Engineer: The target is UPF0102 protein KBB85_00630 from the Patescibacteria group, possibly one domain of it: MKSGSQKPKNKPKDRRRIEAGRLGEEEAAAFLITQGFRVVAKNWRCRLGEIDLIIKKDQEIRFVEVKFRKTHSFGYPEASVTRKKLSHLQAAAEIWLRQQLIIPPRYQFDVVAISLLTPQTPLQIEWIQGV

The starting antibody Fv, with heavy (HC) and light (LC) chains each numbered sequentially, is: VH: QVQLQQWGAGLLKPSETLSLTCGVYGESVSNHAWSWVRQPPGKRLEWIGEIIPGASPNYHPSLKSRVTISLDMSKNQFSLNLTSVTAADTAVYFCARLFLYPHGVLDPWGQGTLVTVSS VL: DIQMTQSPSFVSASVGDRVTITCRASQGISKYLAWYQQKPGKAPKLVIYAASNLHSGVPSRFSGSGSGTEFTLTISSLQPEDFATYYCQHRDSYISFGQGTKLEIK

Here is the predicted structure of the unmutated complex.
């Protein structure tokens, strides 16, 4: 299998995945804003991991993992967040929390899954609060 | 404790490029947002722009076409480039760490660098 | 753009006085306002964030209040080290500063 052990020079597929991920993150951010949240960070990185979105409403913080699927079929994202992925998200969140002016009194980890059923339908968004 | 130290050339001719660097000590540059602010002599503080690691930089609209803010992860620094300077760009330039919670707040600041653009 | 307007532009006061400085936002900004102190030749220092929260190391004679469009910074008993210029600041899409209030010794 060439993709697992080779350094392919073909950028179109990799760029397409990156662009789909960015599209999903922008749609997730827009949705969360309609729910009364403000985005405080996107693609926040530290040595221990990365957080797709950090959002705020009043004194509450949500650390959000965004999933984007381009297929017309669904798998809901609850089962797709691995223990290892959650562990990295938690480690990154701890760093972010300690670096703020005050430690937020409430925070949790959420997943937003975005799917496109057909080109003519609105994006389907599922927001799983608390993982 | 995070400390910021700035450096760069302080005397420029019109049309040159202003280039300043801010060194970050006591913390990784990858962990926070960072900002540049300037203060023309006798005038108010003027925000130039910010960079959040992993996101596109955000610049004041009046400067957007001439400004670049960059991170250097390997040196733990961030920088400001401002092209095509004129006398109107004469100011003290400050770097600062940007907190995002509970809201956008700058702390700490660098010591400042006076940049003079000759007429 | 959200504009921040301070008043007064200038205060002359004596040690021991109570001083109040006002910042007005052109639109509602909830409690998302910071105050900075700047002495000549120095960088600004954070005094108050979120309208009323004292930053670490700031003396308790400083207090802040306000919400929406009207905010105040109060120094209850002026000390010699408090003579400086004070700026309010808000961040939305961009960071905006007030024009400053210079507090001078009478």
């Amino acid at each position: 299998m060439k993709s697992g052990s080779q350094k392919p020079k073909n950028k179109p597929k990799d760029r397409r995945r990156i662009e789909a991920g960015r599209l999903g993150e922008e749609e997730a951010a827009a949705f969360l804003i309609t729910q009364g949240f403000r985005v405080v960070a996107k693609n926040w990185r530290c040595r221990l991991g990365e957080i797709d979105l950090i959002i705020k409403k009043d004194q509450e913080i949500r650390f959000v993992e965004v999933k984007f699927r381009k297929t017309h079929s669904f798998g809901y994202p609850e089962a797709s967040v691995t223990r290892k992925k959650l562990s990295h998200l938690q480690a990154a969140a701890e760093i972010w929390l300690r670096q703020q002016l005050i430690i937020p009194p409430r925070y949790q980890f959420d997943v937003v899954a975005i799917s496109l059923l057909t080109p003519q339908t609105p994006l389907q968004i599922e927001w799983i609060q608390g993982v | 404790q995070v400390q910021l130290q700035q450096w760069g050339a302080g005397l420029l001719k019109p049309s040159e490029t202003l280039s300043l660097t801010c060194g970050v000590y006591g913390e990784s540059v990858s962990n926070h947002a960072w900002s540049w602010v300037r203060q023309p002599p006798g005038k108010r503080l003027e925000w130039i722009g910010e960079i959040i690691p992993g996101a596109s930089p955000n610049y004041h609209p009046s400067l957007k076409s001439r400004v670049t803010i960059s991170l250097d992860m390997s040196k733990n620094q961030f920088s400001l480039n401002l092209t095509s300077v004129t006398a109107a760009d004469t100011a003290v330039y400050f770097c600062a760490r940007l907190f995002l919670y509970p809201h956008g707040v700058l702390d700490p600041w660098g010591q400042g660098t006076l940049v003079t653009v000759s007429s | 753009d959200i504009q921040m307007t301070q008043s007064p532009s200038f205060v002359s006061a004596s040690v021991g006085d109570r001083v109040t400085i006002t910042c007005r936002a052109s639109q509602g900004i909830s409690k998302y306002l910071a105050w900075y102190q700047q002495k000549p030749g120095k960088a600004p220092k954070l005094v108050i964030y979120a309208a009323s929260n004292l930053h670490s190391g700031v003396p308790s004679r400083f207090s802040g209040s306000g919400s929406g469009t009207e905010f105040t910074l109060t120094i209850s008993s002026l000390q010699p080290e408090d003579f400086a210029t004070y700026y309010c600041q808000h961040r939305d899409s961009y960071i905006s500063f007030g024009q400053g209030t210079k507090l001078e010794i009478k």

Analyst: All structures and binding outcomes here come from computed models of the complex, not from measurements.

Engineer: Is the antibody predicted to bind better with HC E27→Q and HC G54→D?

Analyst: No, it is predicted to bind about the same. In CDR-H1, HC E27 only grazes target Q99, and glutamine makes no lasting contact. In CDR-H2, aspartate brushes target K42 and N43 just as glycine does. HC N31 and H32 also leave target Q99, at no apparent cost. The starting design remains the parent.

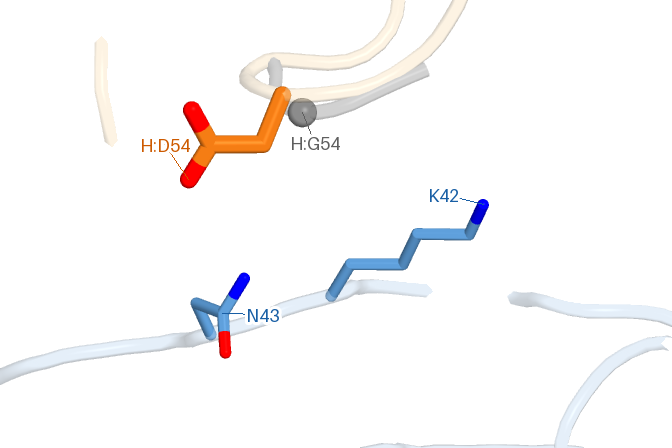
HC G54→D near target K42 and N43, with old side chains gray, new ones orange and target residues blue. Each close-up shows one of several predicted models, with close polar atoms joined by dashes; a bond that most other predictions lack is treated as absent in the text.

Engineer: Is weaker binding predicted with HC P102→L and HC H103→G than for the parent?

Analyst: Yes, far weaker binding is predicted, and both are dropped. In the parent's CDR-H3, HC P102 rests against target L101 and I102, and its backbone hydrogen-bonds to target K56. HC H103 has no stable contact. The variant cannot be placed reliably. Removing proline and adding glycine may loosen the loop, though their effects can't be separated.

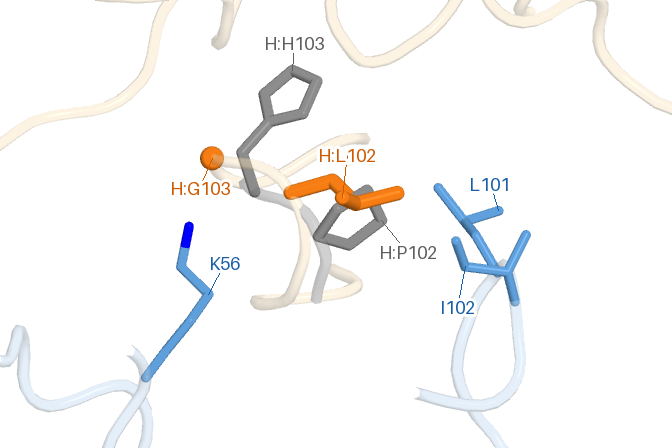
HC P102→L and H103→G, overlaid on the parent's pose by target K56, L101 and I102.

Engineer: Is modelled binding preserved with HC H32→Y and HC G54→S?

Analyst: Yes, it is essentially preserved in the prediction. Tyrosine in CDR-H1 leans on target Q99 as histidine does, and serine reaches target R45. HC Y101 gains a backbone hydrogen bond with target L101, while HC V105 loses touch with that leucine and HC N31 loses its bond to target W44. These trades seem to cancel, and the parent stays.

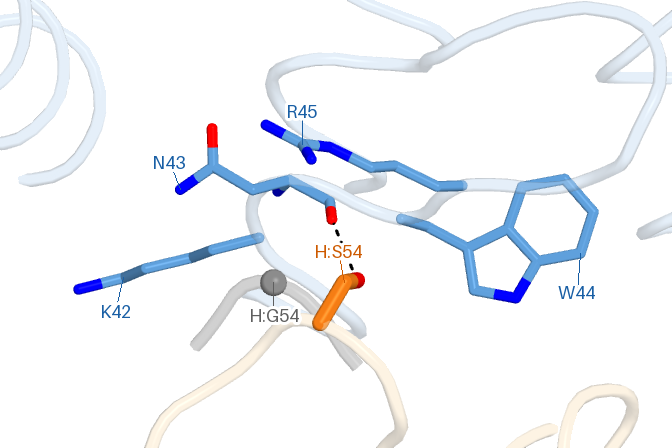
HC G54→S beside target K42, N43, W44 and R45.

Engineer: How would you tag LC D92→N: better, worse or tie?

Analyst: Better, by prediction, and it becomes the parent. This CDR-L3 aspartate forms a salt bridge with R38 on a target strand. Asparagine is similar in size but neutral, and hydrogen-bonds to R38 through its own backbone instead. That swap doesn't readily explain the gain, but it suggests this salt bridge is dispensable.

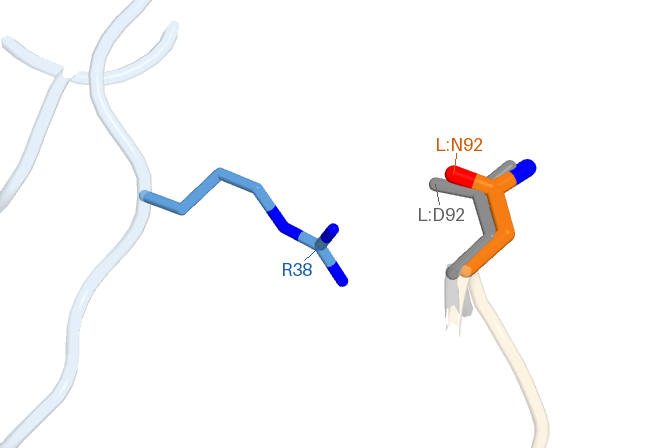
LC D92→N next to target R38.

Engineer: Are HC S28→R and LC Y49→V expected to make it bind better?

Analyst: Yes, binding is predicted to improve, and both carry forward. The CDR-H1 serine has no persistent contact, whereas arginine skims target R45 and C46. In the framework, valine keeps tyrosine's contacts with target L101 and I102, and LC L46 now meets L101 too. A smaller side chain may let that hydrophobic loop settle in.

HC N31 also moves from target Q99 to lie against W44 and bond to the R45 backbone, while CDR-H3 sheds some contact with target Q100 and I102. Neither change can take the credit alone.

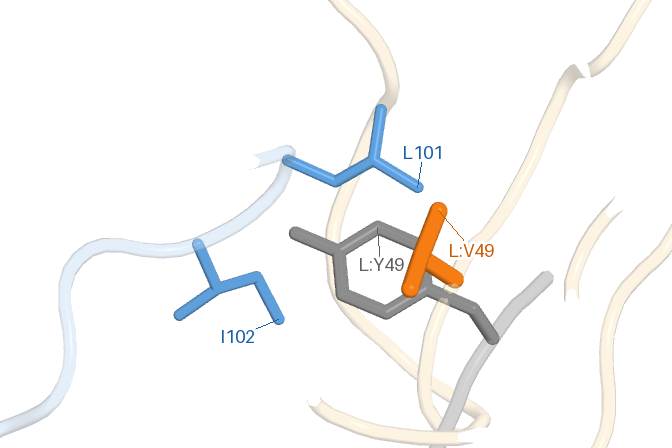
LC Y49→V beside target L101 and I102.

Engineer: Is weaker binding expected with HC R28→S and HC H103→R?

Analyst: Yes, weaker binding is expected, so the parent stands. Serine gives up the faint contact with target R45 and C46. HC H103 just reaches target K56, and arginine there puts a positive charge near both K56 and R38. Repulsion is a plausible cause, despite a new hydrogen bond from LC K31 to target Q59, but the reversion may contribute.

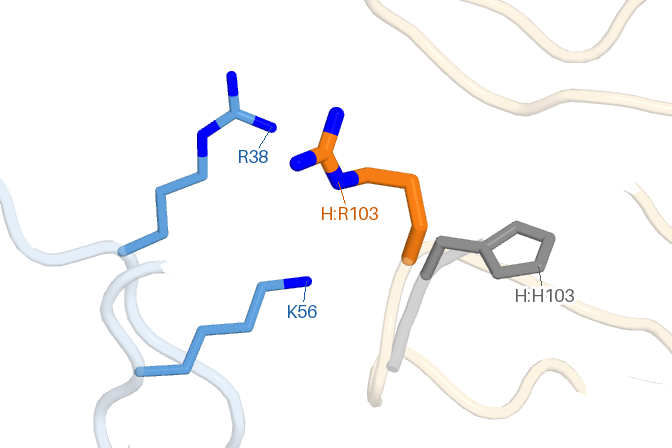
HC H103→R near target R38 and K56.

Engineer: Does computed binding survive HC R28→M and HC Y101→K?

Analyst: No, predicted binding drops sharply, and neither is kept. HC Y101 in CDR-H3 nestles among target K56, Q59, I61 and P104 and hydrogen-bonds to the Q59 backbone. No dependable pose emerges for the variant. Lysine removes the ring and may bring like charge near K56, which seems likelier to matter than losing HC R28's marginal contact, though this round can't prove it.

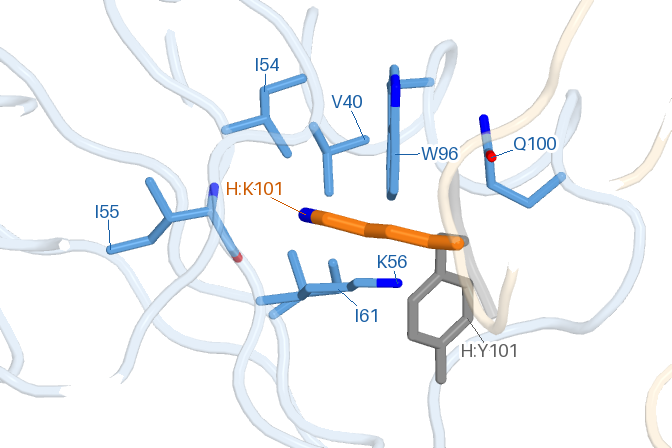
HC Y101→K, overlaid on the parent's pose among target residues including V40, K56 and I61.

Engineer: Better, worse or tie for HC N31→R with LC N53→G?

Analyst: Far worse in the prediction, so both are discarded. HC N31 lies against target W44 and bonds to the R45 backbone, while LC N53 in CDR-L2 touches target I102. The variant's placement is too uncertain to read. Arginine may be too long, or repelled by R45, and glycine has no side chain to offer I102. Either could be responsible.

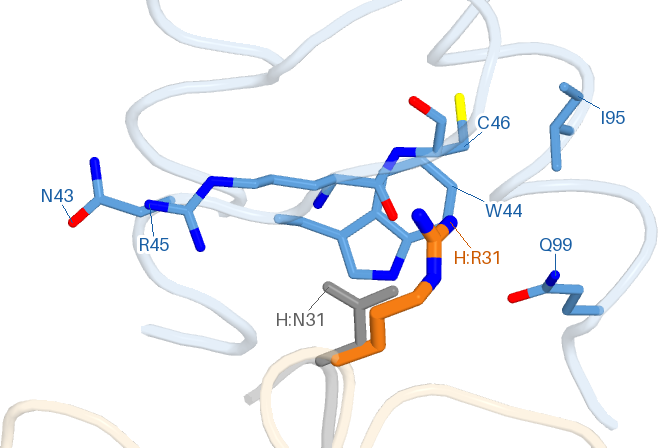
HC N31→R, overlaid on the parent's pose near target W44, R45 and Q99.

Engineer: Does HC E27→Q by itself improve predicted binding?

Analyst: No, modelled binding is about the same, and the parent is unchanged. Both side chains merely brush Q99 on a target helix, so charge seems unimportant at this edge. A new contact between HC Y101 and target W96 brings no clear benefit.

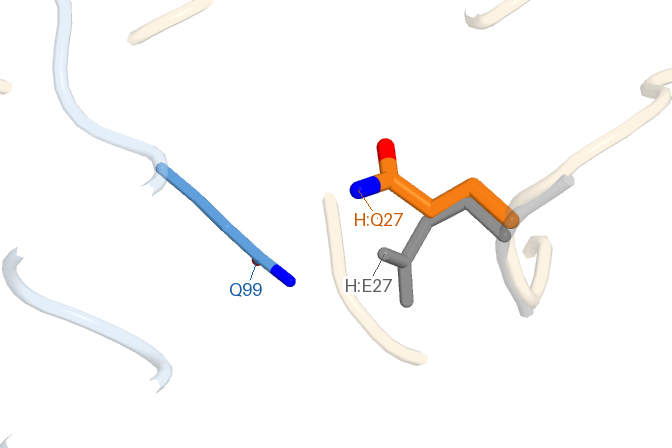
HC E27→Q beside target Q99.

Engineer: Is the HC Y101→N variant expected to bind less well?

Analyst: Yes, much weaker binding is predicted, and tyrosine stays. The models no longer settle on a trustworthy arrangement. Asparagine can hydrogen-bond, but is probably too short and polar to span target K56, Q59, I61 and P104. As a lone change, it shows how heavily the prediction depends on this position.

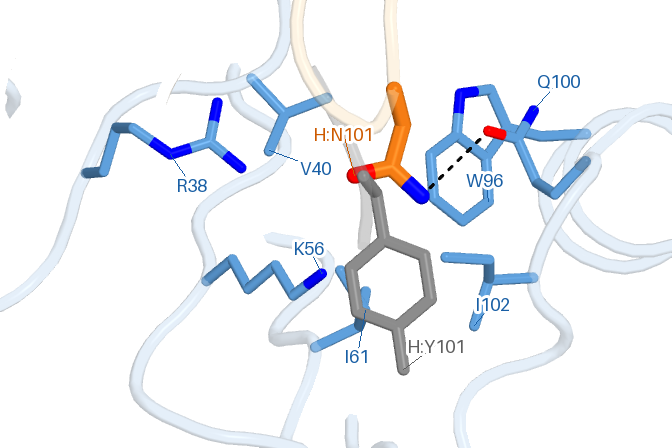
HC Y101→N with surrounding target residues, including K56, I61 and I102.

Engineer: Is modelled binding preserved with HC R28→G and HC Y101→R?

Analyst: No, it is predicted to fall steeply, again without a credible pose, and we keep the parent. Glycine removes a side chain that only skims target R45 and C46. Arginine is large, but presumably a poor substitute for a ring against target I61 and P104. With the lysine and asparagine rounds, this points toward HC 101, though glycine's share is unknown.

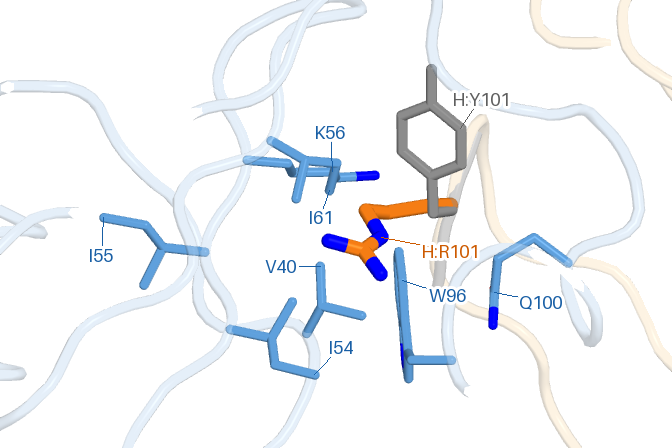
HC Y101→R, overlaid on the parent's pose among target residues including V40, K56 and I61.

Engineer: Which tag fits HC I52→T with HC G54→D: better, worse or tie?

Analyst: Better, as computed, making this the new parent. In CDR-H2, isoleucine has no regular contact, while threonine lightly meets target R38 and V39. Aspartate rests against target V39, whereas glycine only grazes K42.

The pose shifts, and HC S30 now lies against target K42 and hydrogen-bonds to its backbone. HC N31, L100 and Y101 lose their bonds to target R45, K56 and Q59, respectively. The new fit along the strand may outweigh those losses. HC G54→D was part of a tie earlier, so it may need threonine or the intervening changes.

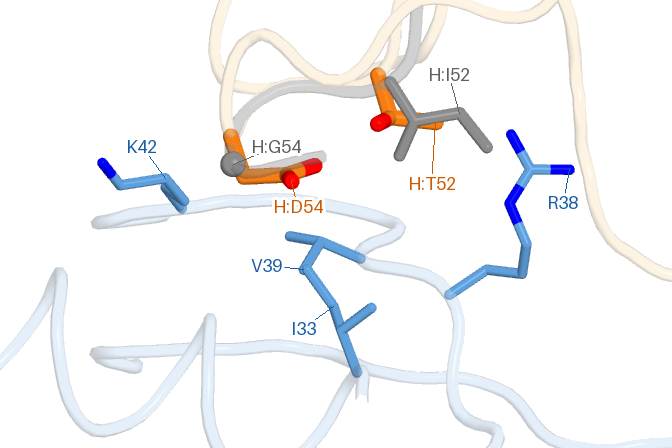
HC I52→T and G54→D near target R38, V39 and K42.

Engineer: Is it predicted to bind better with HC L100→F and HC Y101→F?

Analyst: No, it is predicted to bind worse, and neither carries forward. At HC 100, leucine touches target V40, and phenylalanine adds R38 and K56. At HC 101, phenylalanine keeps most of tyrosine's neighbors but exchanges target I102 for P105. Extra bulk or the missing hydroxyl might be costly, but the contacts don't settle it.

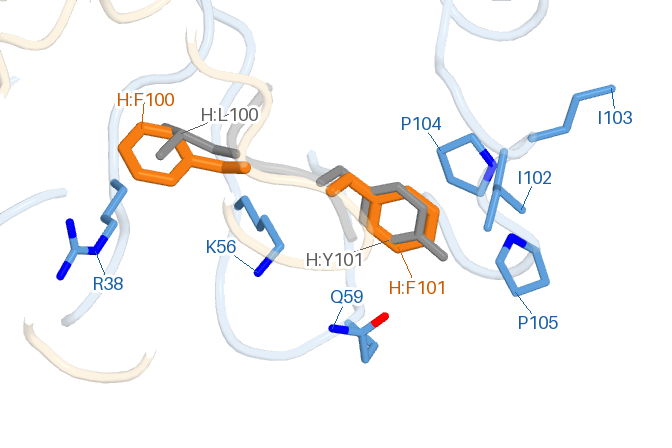
HC L100→F and Y101→F near target R38, K56, Q59 and the I102–P105 loop.

Engineer: Is HC T52→S with LC Y32→Q expected to weaken binding?

Analyst: Yes, far weaker binding is expected, so both are dropped. Serine loses threonine's light touch on target R38 and V39, and glutamine in CDR-L1 loses tyrosine's contact with target Q59. The pose shifts and HC S30 lets go of target K42. HC D54 gains a salt bridge to K42, and CDR-H3 regains bonds to target K56 and Q59, apparently without compensating. The threonine methyl, the tyrosine ring or both may help hold the parent's orientation.

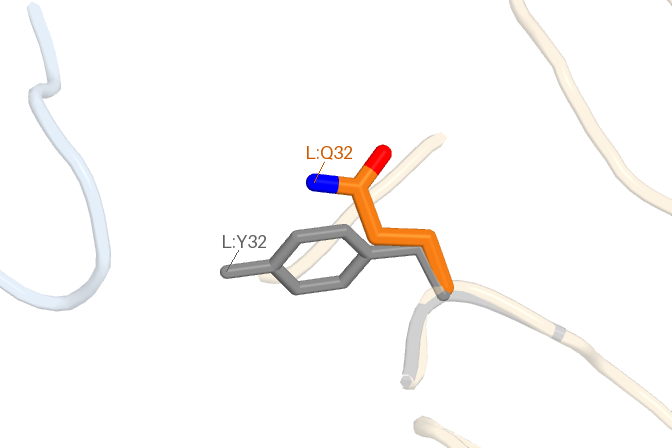
LC Y32→Q, with no target residue close enough to be drawn.

Engineer: Which design comes out best overall?

Analyst: The one carrying HC S28→R, I52→T and G54→D with LC Y49→V and D92→N. It has a confidently modelled interface and is predicted to bind far better than the start: VH: QVQLQQWGAGLLKPSETLSLTCGVYGERVSNHAWSWVRQPPGKRLEWIGEITPDASPNYHPSLKSRVTISLDMSKNQFSLNLTSVTAADTAVYFCARLFLYPHGVLDPWGQGTLVTVSS VL: DIQMTQSPSFVSASVGDRVTITCRASQGISKYLAWYQQKPGKAPKLVIVAASNLHSGVPSRFSGSGSGTEFTLTISSLQPEDFATYYCQHRNSYISFGQGTKLEIK

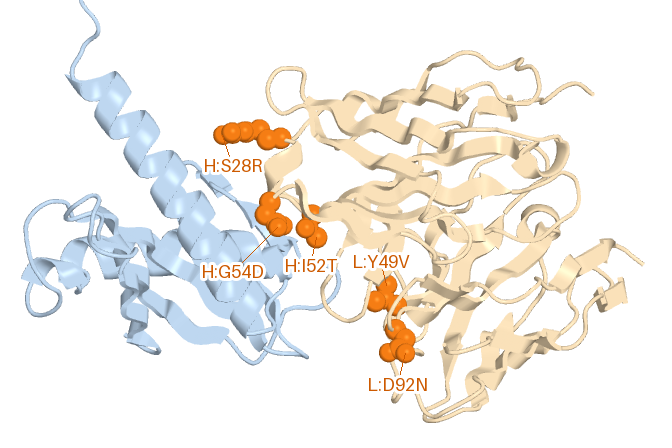
The final complex, with the target pale blue, the antibody pale orange and changed side chains as orange spheres.

Engineer: What does this target want from a binder?

Analyst: The predictions favor tyrosine at HC 101, set among target K56, Q59, I61, I102 and P104, and flanked by HC L100 against target V40 and HC P102 bonding through its backbone to target Q59. They favor hydrophobic cover for target L101 and I102 from HC F99, HC V105, LC L46 and LC V49, with LC N53 alongside and LC Y32 against target Q59.

Along target R38 to W44, they favor compact side chains at HC S30, N31, T52, P53 and D54, with backbone hydrogen bonding to target K42. HC E50 forms a salt bridge to target R38, while neutral asparagine is preferred to aspartate at LC 92.

They argue against a small polar or positively charged residue at HC 101. Less certainly, because those changes come in pairs, they disfavor loosening CDR-H3, enlarging HC 100, trimming HC 52 or LC 32, and placing arginine at HC 31 or HC 103 near the target's own positive charges.